Designing a minibinder against PilZ

The target is the pilus assembly protein PilZ from Sphingomonadaceae.

Target sequence: MDGQARSQGLGTRTVDPAEQRRATRELVDFDTRTTSHEGFSEVRVVNISPLGLMARTDADMSRGDRLIFELPHVRTVHAIVRWVEHGRIGTEFLRPIGDEDYRLMLAFMPRRQRDW

Starting binder sequence: SKVDEAVLAKAIYIAKQEGDVNKAWDILKEHAKELGASEQQIHAALFLLVTYVLGELSDEELDKRVEALKKKYPERAELFEALKEALKKYAKQ

Folding the sequences together gives this model.
Amino acid sequence: MDGQARSQGLGTRTVDPAEQRRATRELVDFDTRTTSHEGFSEVRVVNISPLGLMARTDADMSRGDRLIFELPHVRTVHAIVRWVEHGRIGTEFLRPIGDEDYRLMLAFMPRRQRDW
Amino acid sequence: SKVDEAVLAKAIYIAKQEGDVNKAWDILKEHAKELGASEQQIHAALFLLVTYVLGELSDEELDKRVEALKKKYPERAELFEALKEALKKYAKQ
């Protein structure tokens, strides 16, 4: 067991760099499809992390809805809608995207300039 | 063309036992295209398969969603009905 900055336990230990990187959201501009019980609709992914994504959509969606996103490299990713606000949805993936898969996926996604 | 239960069973097995949703997606999509299903109908069928196999739909919820899909897409009612029966038969392993 190493005692350096990398944390492998629970509780008060230092957050390891992998957990911090997985929480960091990348700004993207990626049009894709999401699938629900009624079929698919088009969405624009505006930011993403290994844990979830935010997208713009004209589709009716509700908190708790299950979605399958089509993303580069990983192809299908299952998510739950966590919030809906004026044409935007925030979603959480059922299982985080692994570090290597995430990096490979991002290589195919156009990046977006910061919005303030 | 006619709905092939063996193809549905294969897709369900791959999703459930091998955990390979992408491969199951490809198999179901190809079969549904051969039947003349639209992309919307294909994706609706896939969503049923994935959510049921993952244990997110009860049999009652599956029944309700299949009935709604059969009403919405009567020209593909046979696909949705056959998929429901295959899910109940093969995903409960």

All structures and binding outcomes described here are computed predictions, not laboratory measurements.

1. The first swap is Thr51Gly, in the binder's third helix, and predicted affinity falls sharply. Thr51 only grazes target His78, and Gly51 only grazes target Arg66, while binder Val50 gains a contact with that same histidine. These small changes do not explain the loss. Glycine is a poor helix former, so a reasonable inference is that it unsettles a helix that carries much of the interface. The starting design remains the running best.

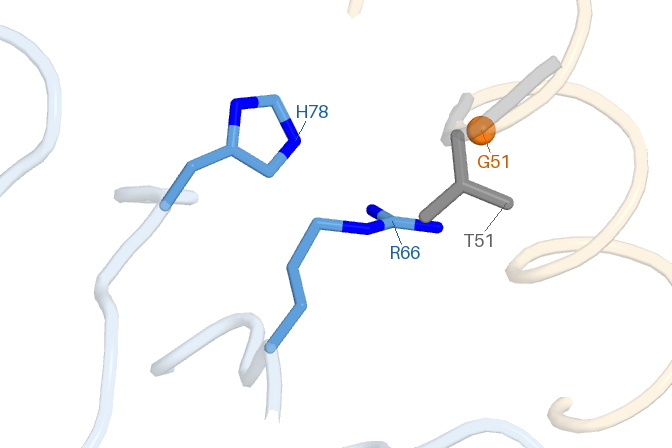
Thr51Gly, with the old side chain in gray, the new residue in orange, and target Arg66 and His78 in blue. Here and below, any dashes link polar atoms that lie close in one sampled model; a bond that most other predictions lack is treated as absent in the text.

2. With His43Arg, also in the third helix, the design is predicted to bind far worse. His43 nestles against target Thr35, Gly39 and Phe40 and forms a hydrogen bond with target Glu70. The arginine variant has no reliable placement on the target, so its contacts cannot be read. A compact ring probably fits this spot in a way that a long, flexible, positively charged chain cannot. His43 stays.

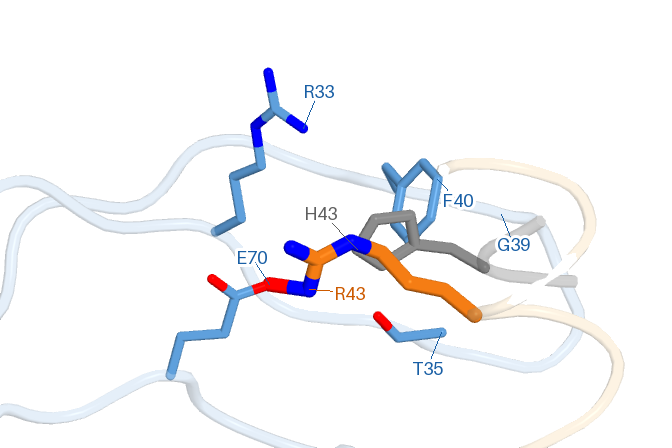
His43Arg beside target Arg33, Thr35, Gly39, Phe40 and Glu70.

3. Lys72Arg, in the fourth helix, makes the modelled interaction stronger. Lys72 hardly reaches target Glu38, whereas Arg72 rests against it, and the neighbouring binder residue Tyr73 gains a hydrogen bond to that glutamate's backbone. Arginine keeps the positive charge but spreads it over a broad, flat group, which may sit better against this acidic spot on a target loop. The swap is carried forward in the new running best.

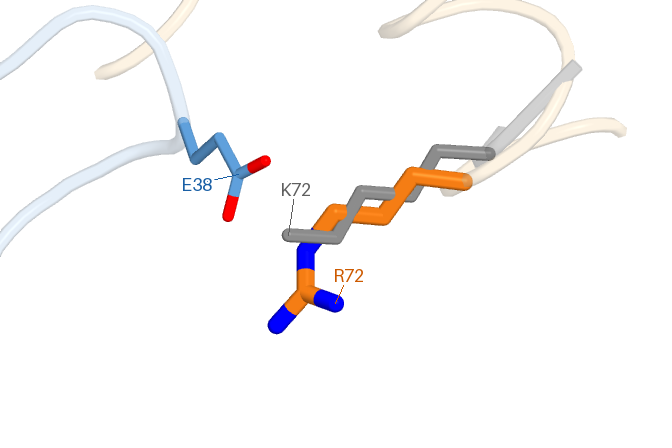
Lys72Arg with target Glu38.

4. Val50Gln, in the third helix, gives a much poorer predicted binder. In the running best, Val50 lies against Ile68 and His78 on the target's strands. Gln50 keeps only the isoleucine contact, and a new salt bridge from binder Arg72 to target Glu38 does not make up the difference. In this design the glutamine finds no hydrogen-bond partner on the target, so it may pay for leaving water and get little in return. The swap is set aside.

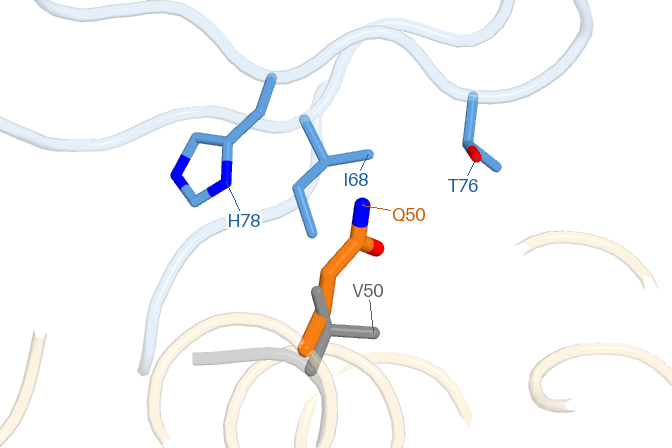
Val50Gln near target Ile68, Thr76 and His78.

5. This step makes two swaps in the second helix, Trp25Phe + Asp26Glu, and the modelled interaction gets much weaker. Trp25 covers target Thr35, Ile68 and Thr76, while Asp26 forms a salt bridge with target Arg75. After the swaps, no trustworthy bound arrangement emerges. Both look conservative, yet phenylalanine offers less ring surface, and glutamate holds its charge farther from the backbone. Either could matter, and this step cannot separate them. Neither is kept.

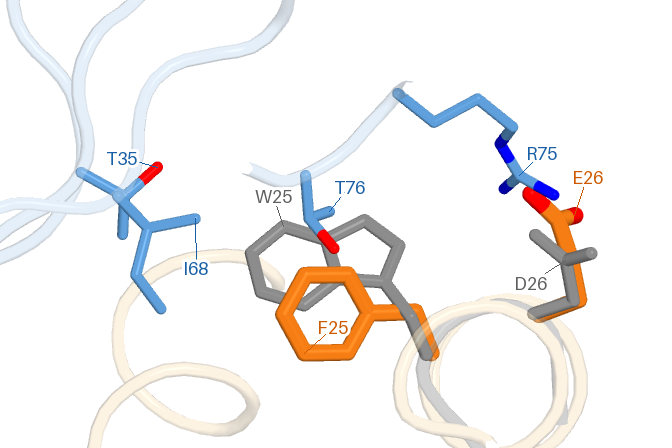
Trp25Phe + Asp26Glu laid onto the earlier design's pose, with target Thr35, Ile68, Arg75 and Thr76.

6. Trp25Tyr is tried alone, and predicted affinity drops steeply. Tryptophan spans target Thr35, Ile68 and Thr76, but with tyrosine the binder's position on the target becomes uncertain. Since binder Asp26 is untouched, a change at position 25 is enough to cause a large loss. The likely lesson is that aromatic character alone does not suffice, and that this patch of strands needs the breadth of the fused indole rings. The running best retains Trp25.

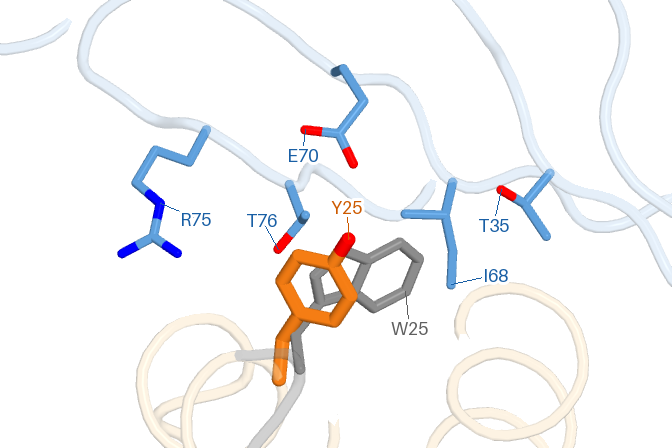
Trp25Tyr among target Thr35, Ile68, Glu70, Arg75 and Thr76.

7. The design with Val50Tyr is predicted to bind much worse. Valine touches target Ile68 and His78; tyrosine keeps the former and reaches target Thr76, lying against it and forming a hydrogen bond. Elsewhere, binder His43 loses its hydrogen bond to target Glu70, and binder Leu54 loses contact with target His78. The bulky ring may nudge the third helix out of its fit, a reminder to look beyond the swapped residue when judging a new hydrogen bond. Tyrosine is not carried forward.

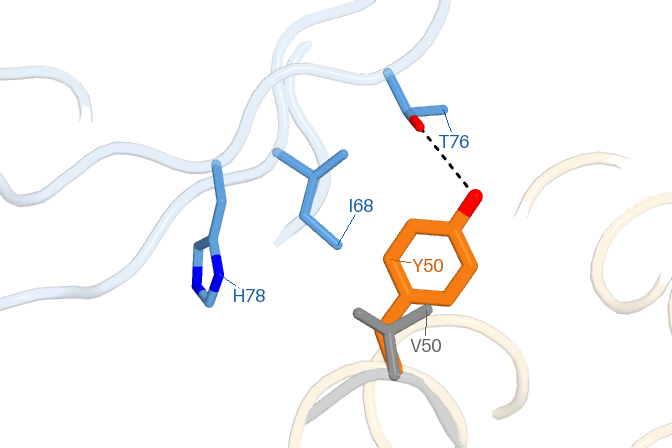
Val50Tyr with target Ile68, Thr76 and His78.

8. Leu35Val shortens a side chain in the second helix, and predicted affinity rises sharply. Neither leucine nor valine makes a lasting contact with the target here. The visible gain is elsewhere, as binder Trp25 now also leans on target Glu70. The contacts do little to explain so large an effect, though the smaller, branched side chain may alter how the binder's helices fit together and present their surface. Val35 joins Arg72 in the running best.

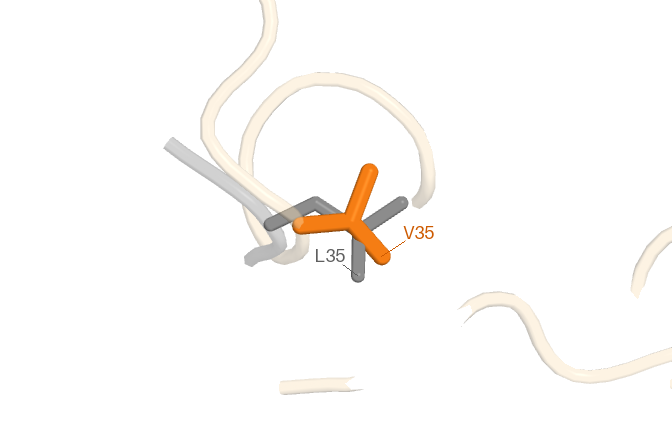
Leu35Val, with no target residue close enough to be drawn.

9. Asn22Asp + Val50Gln, in the second and third helices, yields a better predicted binder. Asn22 hydrogen-bonds to the backbones of target Val74 and Thr76 and to the threonine's side chain, and it touches target Arg75. Asp22 keeps all but the Val74 bond and brings a negative charge near the arginine. Gln50 trades valine's contact with target Ile68 for hydrogen bonds to target Thr76 and His78, and also rests on the threonine. Binder Glu56 gains a backbone hydrogen bond with target Arg66 and a contact with target Leu94, while binder Arg72 eases away from target Glu38. Unlike in step 4, the glutamine now has polar partners, which may explain the contrast. However, Asp22 arrives with it and Val35 is already present, so neither new swap can be credited alone. Both enter the running best.

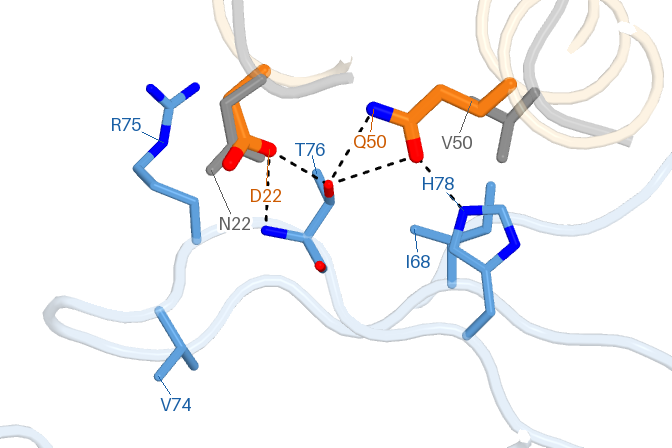
Asn22Asp + Val50Gln with target Ile68, Val74, Arg75, Thr76 and His78.

10. After Glu39Gln, in the third helix, the modelled interaction gets far weaker. Glu39 forms a salt bridge with target Arg33 and lies against target Phe40, whereas the glutamine variant cannot be placed with any certainty. Glutamine has nearly the same size and shape as glutamate but no charge, which points to the salt bridge as the important feature. Glu39 is retained.

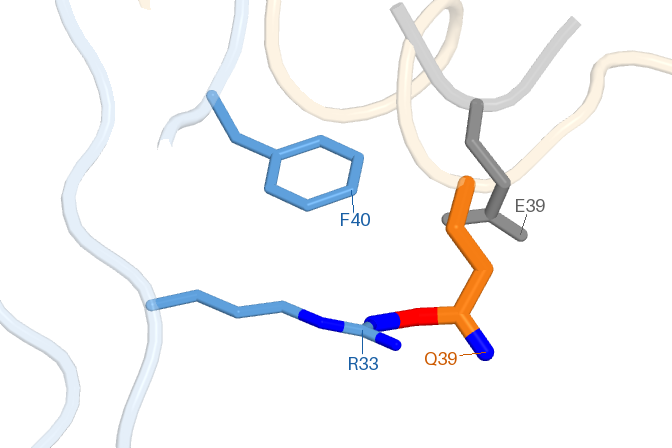
Glu39Gln next to target Arg33 and Phe40.

11. Arg72Lys reverses the swap of step 3, and predicted affinity is essentially unchanged. In the running best, Arg72 now only brushes target Glu38, and the restored lysine makes fuller contact with it. Arginine's earlier advantage therefore seems to depend on the surrounding design, which has since changed. With nothing gained by reverting, Arg72 stays.

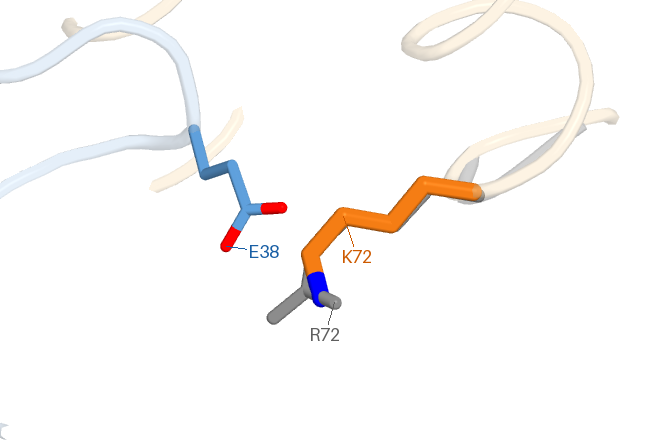
Arg72Lys beside target Glu38.

12. Glu61Asp, in the fourth helix, is predicted to bind about as well as the running best. Glu61 has only a glancing contact with target Arg66, and the shorter aspartate has no consistent partner on the target. Binder Arg72 settles back against target Glu38, while binder Glu56 loses its backbone hydrogen bond with target Arg66. Position 61 appears too peripheral for its length to matter much. The swap is not adopted.

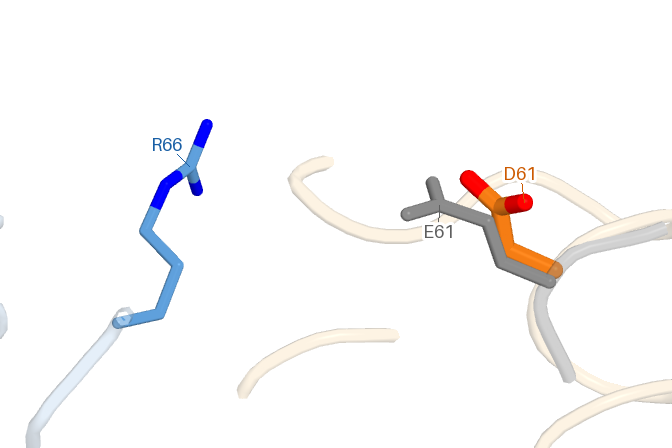
Glu61Asp with target Arg66.

13. Glu56Asp, in the loop after the third helix, leaves the modelled interaction about as strong as before. Glu56 has a backbone hydrogen bond with target Arg66, a hydrogen bond to target His78, contacts with that histidine and target Leu94, and a salt bridge with target Arg95. Asp56 instead lies against target Arg66 and forms a salt bridge there. With arginines available at different reaches, one pairing plausibly compensates for the other. The running best keeps Glu56.

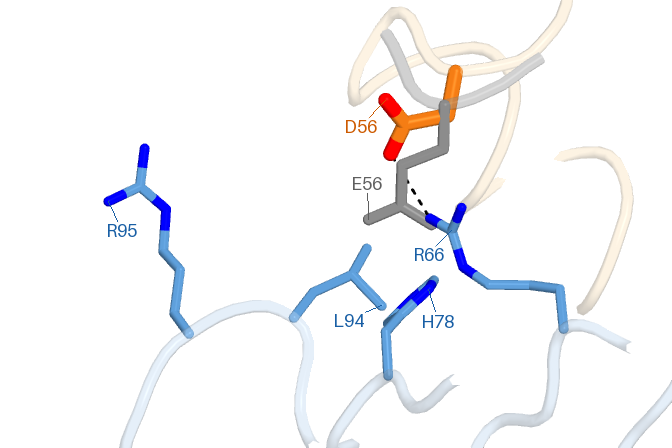
Glu56Asp among target Arg66, His78, Leu94 and Arg95.

14. His43Asp produces a far poorer predicted binder. In the running best, His43 fits against target Arg33, Thr35, Gly39 and Phe40; with aspartate, no dependable complex is predicted. The nearby arginine might seem to invite an acid, but aspartate cannot supply the ring's surface and may be repelled by target Glu70. Together with step 2, where the opposite charge also fares badly, this suggests that histidine's shape is what suits the site. His43 remains.

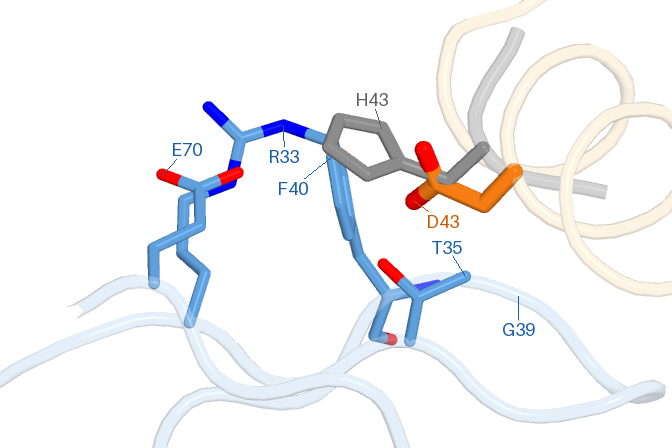
His43Asp with target Arg33, Thr35, Gly39, Phe40 and Glu70.

15. With Glu39Asp, predicted affinity holds roughly steady. Like glutamate, aspartate forms the salt bridge with target Arg33 and touches target Phe40. Compare step 10: removing the charge at the same length is costly, while shortening the chain and keeping the charge is tolerated. Negative charge thus appears to be the main requirement. Glu39 stays in the running best.

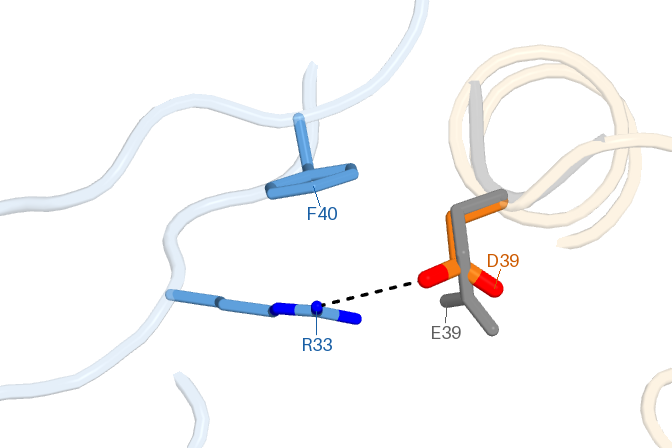
Glu39Asp beside target Arg33 and Phe40.

16. Glu61Arg + Arg65Glu exchanges charges within the fourth helix, and the design is predicted to bind about equally well. Position 61 goes from skimming target Arg66 to having no stable target contact. Arg65 rests against target His37, and Glu65 keeps that contact and adds a hydrogen bond. Histidine can partner varied polar groups, so this edge may simply be tolerant, although opposing effects of the two swaps could also cancel. Neither is carried forward.

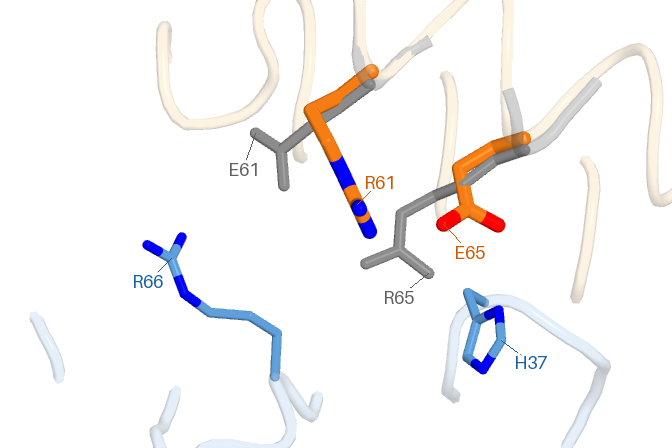
Glu61Arg + Arg65Glu with target His37 and Arg66.

The best design overall is the one from step 9. It carries Asn22Asp + Leu35Val + Val50Gln + Lys72Arg, has a confidently modelled interface, and is predicted to bind far better than the starting design.

Final binder sequence: SKVDEAVLAKAIYIAKQEGDVDKAWDILKEHAKEVGASEQQIHAALFLLQTYVLGELSDEELDKRVEALKKRYPERAELFEALKEALKKYAKQ

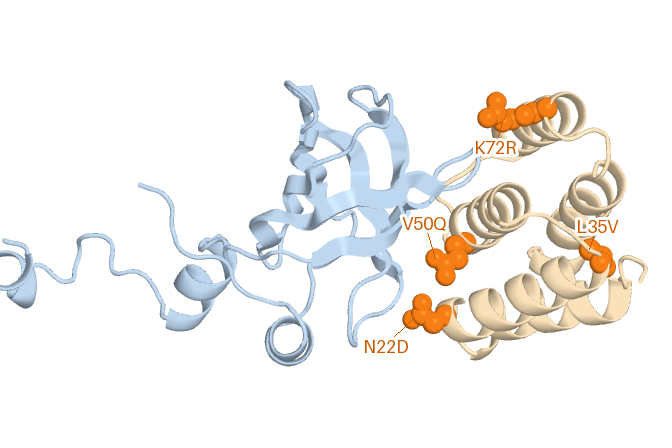
The whole final complex, with the target in pale blue, the binder in pale orange, and side chains that differ from the start as orange spheres.

Against this target, the predictions favor a binder whose second and third helices carry most of the interface. The clearest preferences are a broad tryptophan at position 25 over target Thr35, Ile68, Glu70 and Thr76, a histidine at 43 beside target Thr35 and Phe40, and an acid of either length at 39 for target Arg33. The modelled interface also pairs binder Asp26 with target Arg75, binder Gln40 with target Phe40, and binder Phe47 with the patch around target His37 and Ile68, although no step tests these individually.

Binder position 50 depends on its setting. Valine is favored over glutamine and tyrosine in the earlier design, while glutamine is accepted alongside binder Asp22 and Val35, where it hydrogen-bonds to target Thr76 and His78. Valine at 35 is strongly favored despite lacking steady contact with the target. The edges allow more freedom: either acid at binder position 56, exchanged charges at 61 and 65, and, in the final setting, lysine or arginine at 72. The predictions argue against smaller aromatic rings at 25, loss of the charge at 39, arginine or aspartate at 43, tyrosine or an unpartnered amide at 50, and glycine within the helix at 51.